The site on this PilZ domain-containing protein from Gammaproteobacteria posed a mixed chemical problem. An acidic loop ran into a strand with backbone groups available for hydrogen bonding, and beside them lay a largely nonpolar patch built around a proline. The binder, an antibody Fv, had to accommodate charge, backbone and hydrocarbon together. All structures and binding effects described here were computed, and none was measured.

Target sequence: MKDFDDKRDFYRMMLNSEVIVTVIDDEVNSQLSATCRDLSATGMAFEIEHPLAISTHVKVRVDSASSQIQALDIRGRVVRIEEESKNCYLIGITIEEID

Starting design: VH: QVQLVQSGAEVKKPGSSVKVSCKASGGSLGILAIGWVRQAPGQGLEWVGSVFPLFGKTNYARKFQGRVTITADKSSNIAYMELTSLRFEDTAVYYCARVNLRQPRPGSDGVNYIPAVWGQGTTVTVSS VL: QSALTQPPSASGSPGQSVTISCTGTYNDIGNGNSVSWYQQHAGKVPKLMIFEVSKRPSGVPDRFSGSKSGNTASLTVSGLQAEDEADYYCSSTVHSTNTVVFGGGTKLTVL

Structure prediction before any mutation:
């Protein structure tokens, strides 16, 4: 399988999957469940019940309940936020590192 | 790293209002939430309420609903707590804190609030 | 009253272990709720010692440990030292109201 095809298959598997978002902080890192809504080589979008401020550093991991996806850490920075409805925020991150 | 610096001590008369400020230095005010906790002399810790700075969403303990307003100004990196109709029993040290949110498990029922970084406290004295 | 019940005092000699209890209800401790513990020396701000029942922030010695069974959480201080003399508060979140609740506090005396 070509590296390009493997990445595209991975992105497809991540869509609409439940992920764990860890907000990188000093001593106690906030950690919340979210739903992946878009993923590319350079960016990710997810829906979450609590807002995250622009410039927040995060680590996104696939929920451990999904046996089809290896545990991968996606590290990034929040670059956009939109309130879609009460308690529903669409967060966009730039991806800085995978693994 | 991040420090929360609060405004100075205040002496107020019954029936008046007080507004305490909480400024973050060395980092942002709060990534998710800022909470307020008070401690009357010789007493324990008591939760007042919280604000999520990004959209100004608030949640107040029932005891304070109708008398407290908690706000945050992201541009100045300052949160505020205003308490109105002051009474003698409102005499306390008022702390702000950066609150981390954690779920016990992915998809669990609730989110736990963990006040982790605290300001130095502001003494509010209500006297005639 | 406090939402969470702690003994008003506890004591131990240097080198011994002391356990402080924190009892609530199903809705504030027993239903998978996270429990935190704060240390407060006289005239000082509270310091987070334990979060999520048993996790220690960076810089907190491993002689501070936490556990939970049913509706009761416990903080154990082993190898007791003079500087451990302080007030200790437990805390949890009432999920239905998204409010934090605290215990009444325990004054720990080192004999």
């Amino acid at each position: 399988m070509k590296d390009f095809d493997d990445k595209r298959d991975f992105y497809r598997m991540m869509l609409n999957s439940e992920v764990i978002v860890t907000v990188i902080d000093d001593e106690v890192n906030s950690q919340l469940s979210a739903t992946c809504r878009d993923l590319s080589a350079t960016g990710m979008a997810f829906e979450i019940e609590h807002p995250l401020a622009i410039s927040t550093h995060v680590k996104v991991r696939v929920d451990s309940a999904s046996s089809q996806i290896q545990a991968l850490d996606i590290r990034g920075r929040v670059v956009r936020i939109e309130e879609e409805s009460k308690n529903c925020y669409l967060i966009g991150i730039t991806i800085e590192e995978i693994d | 790293q991040v420090q929360l610096v609060q405004s100075g001590a205040e002496v107020k008369k019954p029936g008046s209002s007080v507004k305490v400020s909480c400024k973050a230095s060395g980092g942002s005010l709060g990534i998710l939430a800022i909470g307020w906790v008070r401690q009357a002399p010789g007493q324990g810790l008591e939760w007042v309420g919280s604000v999520f700075p990004l959209f100004g969403k608030t949640n107040y303990a029932r005891k304070f609903q109708g008398r407290v307003t908690i706000t945050a100004d992201k541009s100045s990196n300052i949160a505020y707590m205003e308490l109105t109709s002051l009474r003698f029993e409102d005499t306390a040290v008022y702390y702000c804190a950066r609150v981390n949110l954690r779920q016990p498990r992915p998809g669990s029922d609730g989110v736990n609030y963990i006040p982790a970084v605290w300001g130095q406290g502001t003494t509010v004295t209500v006297s005639s | 009253q406090s939402a969470l019940t702690q003994p008003p005092s506890a004591s131990g000699s240097p080198g011994q272990s002391v356990t402080i209890s924190c009892t609530g209800t199903y809705n504030d401790i027993g239903n998978g709720n996270s429990v935190s513990w704060y240390q407060q020396h006289a005239g000082k701000v509270p310091k987070l010692m334990i979060f999520e029942v048993s996790k220690r922030p960076s810089g907190v010695p491993d002689r501070f440990s936490g556990s939970k069974s049913g509706n009761t959480a416990s903080l154990t201080v082993s190898g007791l030292q003079a500087e451990d003399e302080a007030d200790y508060y437990c805390s949890s979140t009432v999920h239905s109201t998204n409010t934090v609740v605290f215990g009444g506090g325990t004054k720990l005396t080192v004999l």

Heavy- and light-chain residues carry the prefixes H: and L:, and target residues carry none. Numbering is sequential along each chain and follows no antibody scheme. Each variant was built on the working design, the best found up to that point.

The first variant combined H:L32F in CDR-H1, where the leucine rested on L52, with H:I114D in CDR-H3, where the isoleucine grazed V28. Its predicted grip on the target loosened greatly. No reliable pose emerged, so any explanation was tentative: the ring may have been too bulky, or the aspartate repelled by the acidic D25–E27 stretch.

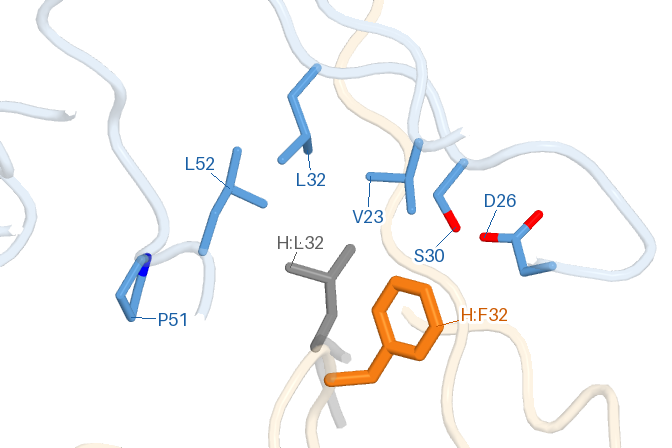
H:L32F near V23, L32, P51 and L52, with the old side chain gray, the new one orange and target residues blue. Throughout, dashed lines are the polar contacts of just the one model drawn; a bond that most other predictions lack is treated as absent in the text.

H:L54I altered a CDR-H2 leucine lying against P51 and I81, and H:P106A a CDR-H3 proline against I20. Predicted binding stayed about where it was, and neither mutation was kept. The isoleucine retained both partners and added A53, while the alanine met E18 instead of I20. Both swaps preserved nonpolar character, which may explain the tolerance.

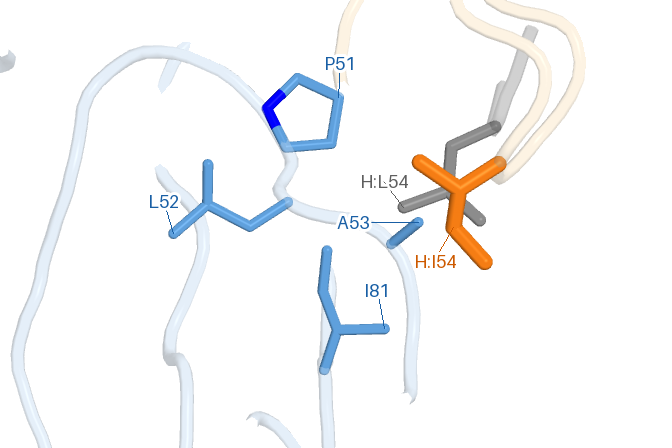
H:L54I beside P51, L52, A53 and I81.

H:I114E revisited the isoleucine at the edge of V28, together with L:S58N at a CDR-L2 serine with no lasting target contact. Against the working design, this variant was predicted to be far weaker. Its placement was again uncertain. Both acids tried at H:114 had now fared badly, suggesting trouble with negative charge near the acidic loop, though neither was tested alone.

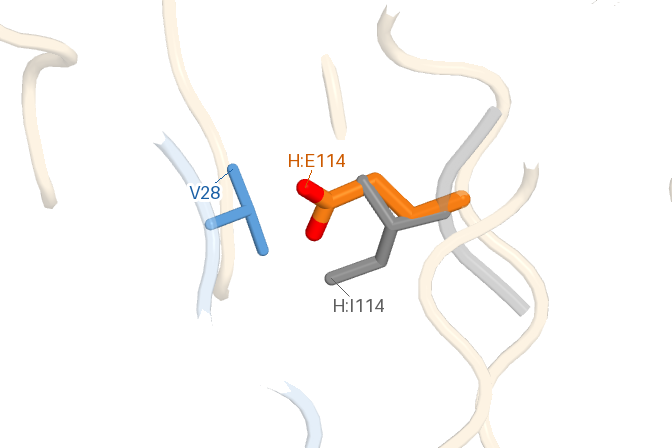
H:I114E near V28, with the variant laid onto the earlier design's pose.

H:N100Y and H:L101T changed neighbors in CDR-H3. The asparagine touched V28 and hydrogen-bonded to its backbone; the leucine leaned on H50 while its backbone bonded to S30 and Q31. The binder ended up with much poorer predicted binding. No dependable pose was found. A large ring followed by a β-branched residue may have prevented this segment from lying along the target.

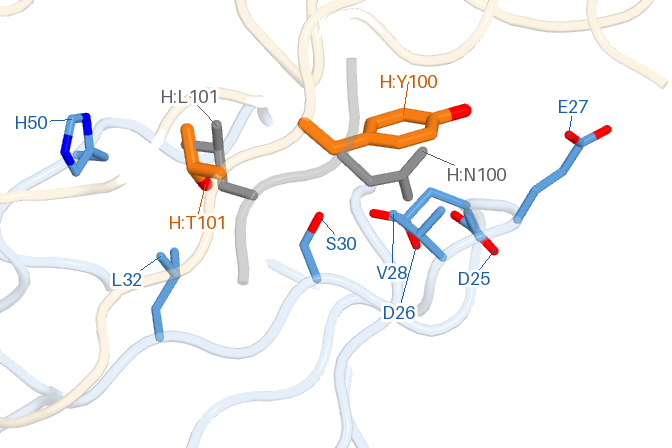
H:N100Y and H:L101T near D25–V28, S30, L32 and H50.

H:F52Q and H:F55T removed aromatic rings from CDR-H2, the former against H50 and the latter against P51, I81 and Y89. Modelled in complex, this variant appeared to be a stronger binder, and it became the working design. The glutamine only brushed H50 and P51, and the threonine kept just P51. However, H:L54 moved off I81 onto L52 and A53, and H:I31 reached D25. Less bulk may have let the neighboring residues settle more comfortably.

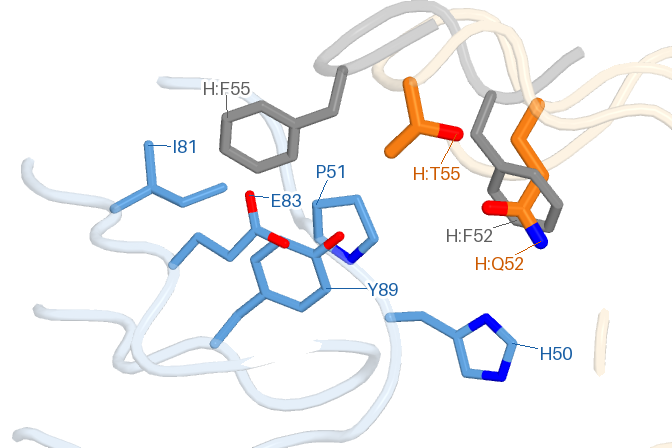
H:F55T and H:F52Q with H50, P51, I81, E83 and Y89.

H:L54N replaced the leucine now covering P51, L52 and A53, and H:N100D the asparagine, which in this design hydrogen-bonded to D26 and S30. The predicted hold on the target slackened sharply. H:N54 retained only A53, and H:D100, although bonded to the backbone of E27 and V28, sat close to the like-charged D26. Lost nonpolar cover and repulsion were both plausible causes.

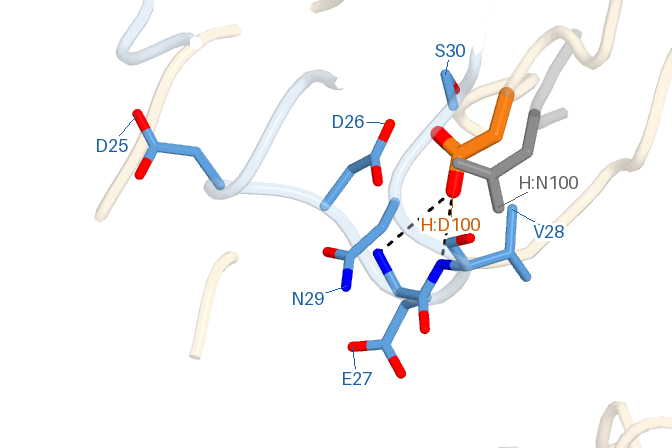
H:N100D beside the D25–S30 loop.

H:T55L changed the threonine on P51, and H:Q103Y a CDR-H3 glutamine that paired backbones with Q31 and lay against L32. Computed binding went down. The leucine still touched P51, and the tyrosine kept the old contacts and added a hydrogen bond to H50, but H:I31 left V23 and H:K57 lost its bond to N87. The larger side chains may have displaced other parts of the interface.

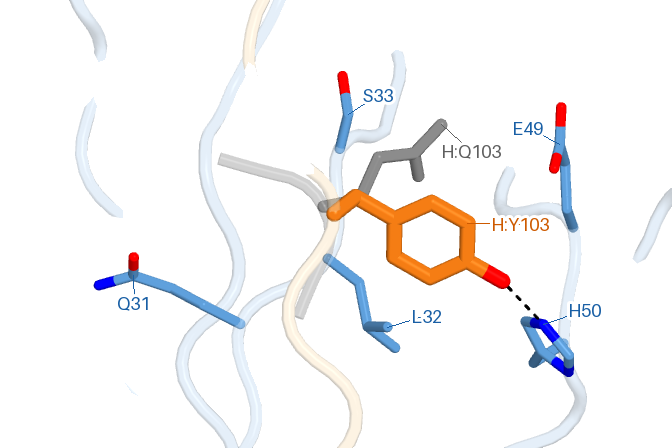
H:Q103Y with Q31, L32, S33, E49 and H50.

H:K57E reversed the charge of the CDR-H2 lysine bonded to N87, and H:G110P replaced a CDR-H3 glycine with no persistent target contact. Compared with the working design, the variant was predicted to be stronger, and both mutations were carried forward. Neither new residue held on to the target, but H:R98 gained a salt bridge with D26 and contact with E27, and H:Q52 settled on P51. Proline may have stiffened the loop helpfully, although the contacts did not establish a cause.

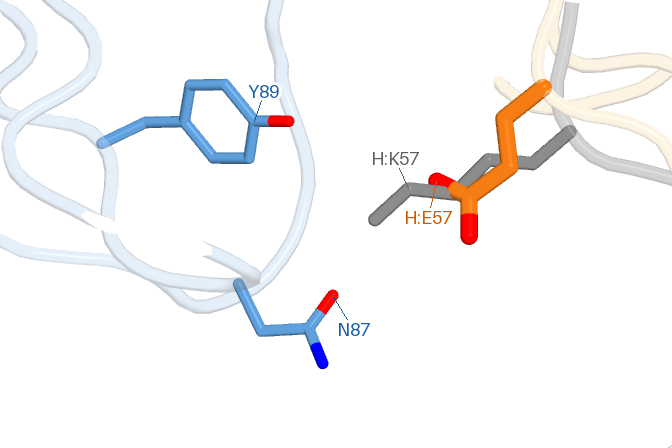
H:K57E near N87 and Y89.

H:L54F enlarged the leucine on P51 and A53. It came with H:R102H, at a CDR-H3 arginine that bonded to the backbone of V28 and N29 and ran along S30 and Q31. With this pair, the binder was expected to bind far worse. The phenylalanine touched I81 instead, the histidine scarcely reached Q31, and H:Q103 lost a bond to S33. Neither ring seemed able to reproduce the fit of the flexible chain it replaced.

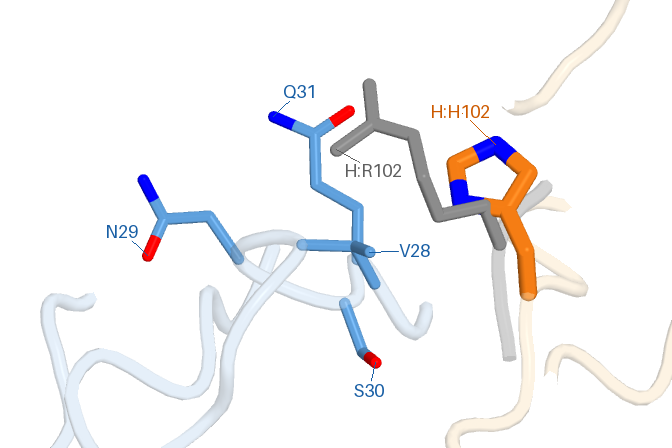
H:R102H alongside V28, N29, S30 and Q31.

H:L101F altered the leucine on H50, and L:F51M a framework phenylalanine on V28. The modelled complex pointed to a much weaker binder. H:F101 kept the backbone bonds and added L32, and the methionine still met V28, but H:N100 lost its bonds to the backbone of E27 and V28. Either mutation could have unsettled the fit around the acidic loop.

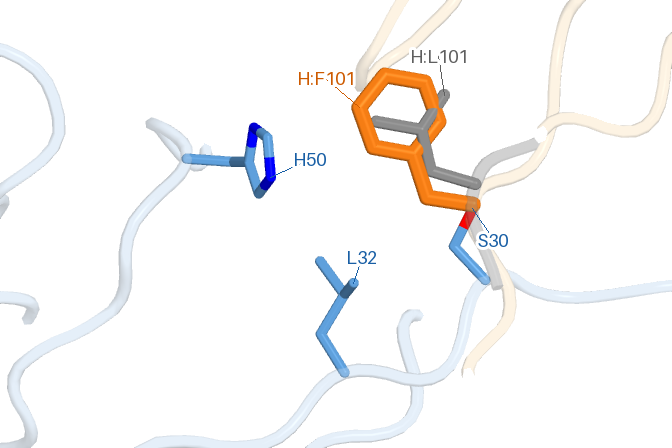
H:L101F with S30, L32 and H50.

H:L101V shortened that same leucine, while H:R102D put an acid in place of the arginine bonded to V28 and N29. The predicted grip became much looser. The valine traded H50 for L32 and lost the backbone pairing with Q31, and the aspartate made only glancing contact with Q31. Both side chains were probably too short for their former roles.

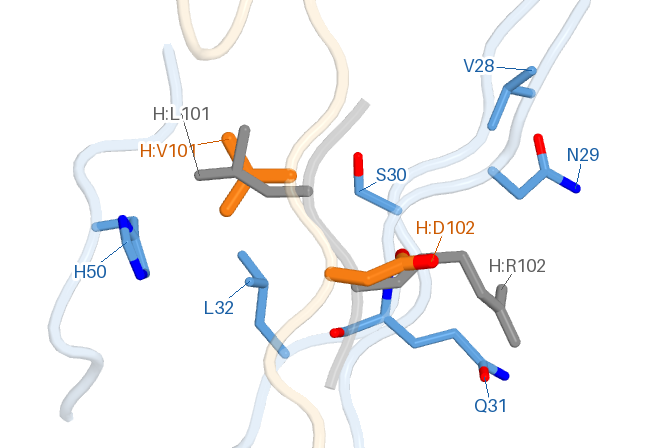
H:L101V and H:R102D near V28–L32 and H50.

H:R102Y again replaced that arginine, this time with H:P106Y at the proline resting on I20, Q31 and S33. Predicted binding fell. The pose shifted: H:Y106 spread over S33–T35 and E47–E49, hydrogen-bonding to S33 and E47, while H:Y102 only skimmed Q31 and L32. The new surface apparently did not make up for the arginine's lost bonds and the disturbance around D26.

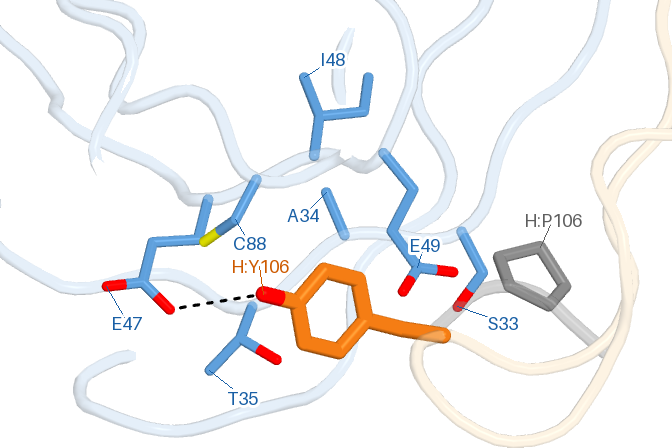
H:P106Y with S33–T35, E47–E49 and C88, the old binder laid onto the new pose.

H:R102H returned at the arginine bonded to V28 and N29, paired with H:Q103R at the glutamine that hydrogen-bonded to Q31 and S33 and touched L32. Relative to the working design, predicted binding was far weaker. The histidine kept the N29 bond but not the one to V28. H:R103 paired backbones with Q31 and S33 and formed a salt bridge with E49, yet left L32. The new ion pair seemingly could not offset these losses.

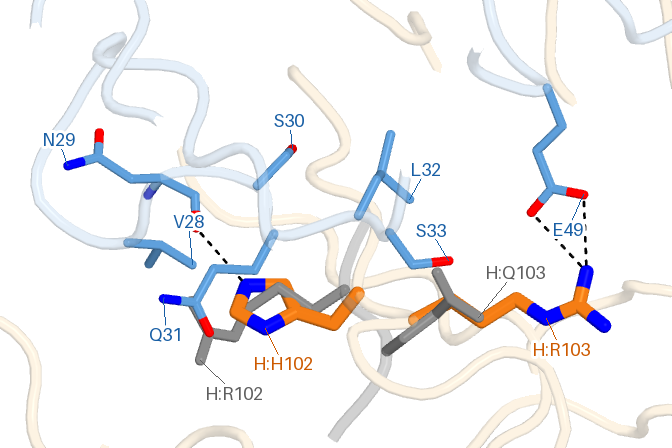
H:R102H and H:Q103R with V28–S33 and E49.

H:V117L lengthened a CDR-H3 valine touching E27, and L:N33D changed a CDR-L1 asparagine without a stable target contact. The binder came out with better predicted binding, and this became the working design. The leucine remained on E27 and the aspartate made no steady contact. H:L54 regained L52, while H:T55 left P51 and H:R98 lost its D26 salt bridge. These shifts did not clearly explain the gain.

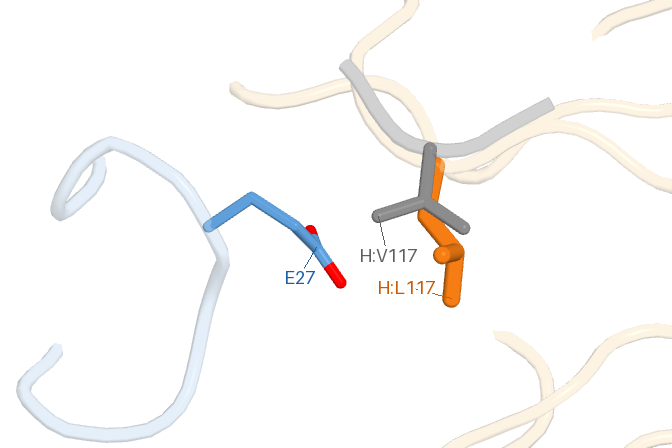
H:V117L beside E27.

H:N100E replaced the asparagine, now touching D26 and bonded to E27 and V28, and H:L117F the leucine on E27. In the model, this variant looked a far weaker binder. The glutamate kept the bonds to the loop backbone but lay near D26, the phenylalanine hardly met E27, and H:R98 lost its links to D25 and E27. As with aspartate at H:100, repulsion was a likely contributor.

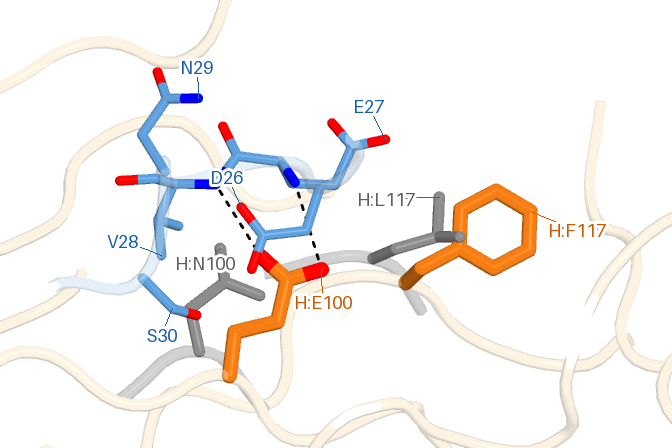
H:N100E and H:L117F next to D26–S30.

The best design overall carried H:F52Q, H:F55T, H:K57E, H:G110P, H:V117L and L:N33D. It had a confidently modelled interface and was predicted to bind far better than the start.

Final design: VH: QVQLVQSGAEVKKPGSSVKVSCKASGGSLGILAIGWVRQAPGQGLEWVGSVQPLTGETNYARKFQGRVTITADKSSNIAYMELTSLRFEDTAVYYCARVNLRQPRPGSDPVNYIPALWGQGTTVTVSS VL: QSALTQPPSASGSPGQSVTISCTGTYNDIGNGDSVSWYQQHAGKVPKLMIFEVSKRPSGVPDRFSGSKSGNTASLTVSGLQAEDEADYYCSSTVHSTNTVVFGGGTKLTVL

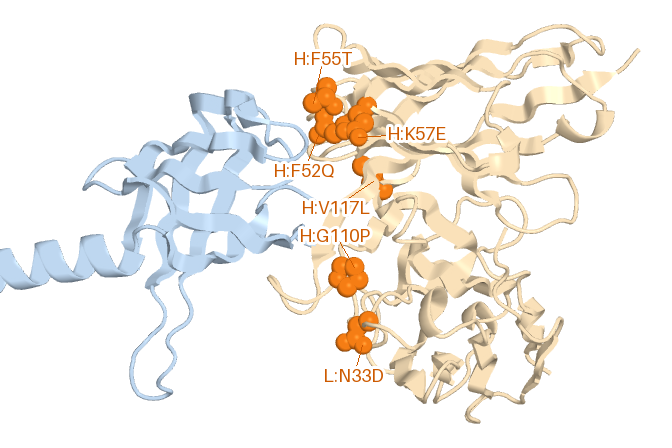
The whole final complex, with the target pale blue, the binder pale orange and side chains that differ from the start as orange spheres.

Because mutations always came in pairs, the lessons for single positions remained inferences. The predictions favored a CDR-H3 that followed the target from D25 to S33. That meant a positive H:R98 facing the acids, a small neutral amide at H:100, leucine at H:101 against H50, a long arginine at H:102 reaching the backbone of V28 and N29, and glutamine at H:103 bonding to Q31 and S33. Nonpolar contacts completed the interface: H:I31 on V23, H:L32 on L52, an aliphatic H:54 over P51–A53, H:P106 on I20, H:L117 on E27 and L:F51 on V28. Smaller polar residues at H:52 and H:55 were preferred to the original pair of rings.

The predictions disfavored acids at H:100, H:102 and H:114, and every variant that introduced an aromatic ring at the interface. An added hydrogen bond or salt bridge did not compensate when the existing fit to the loop and strand was disturbed.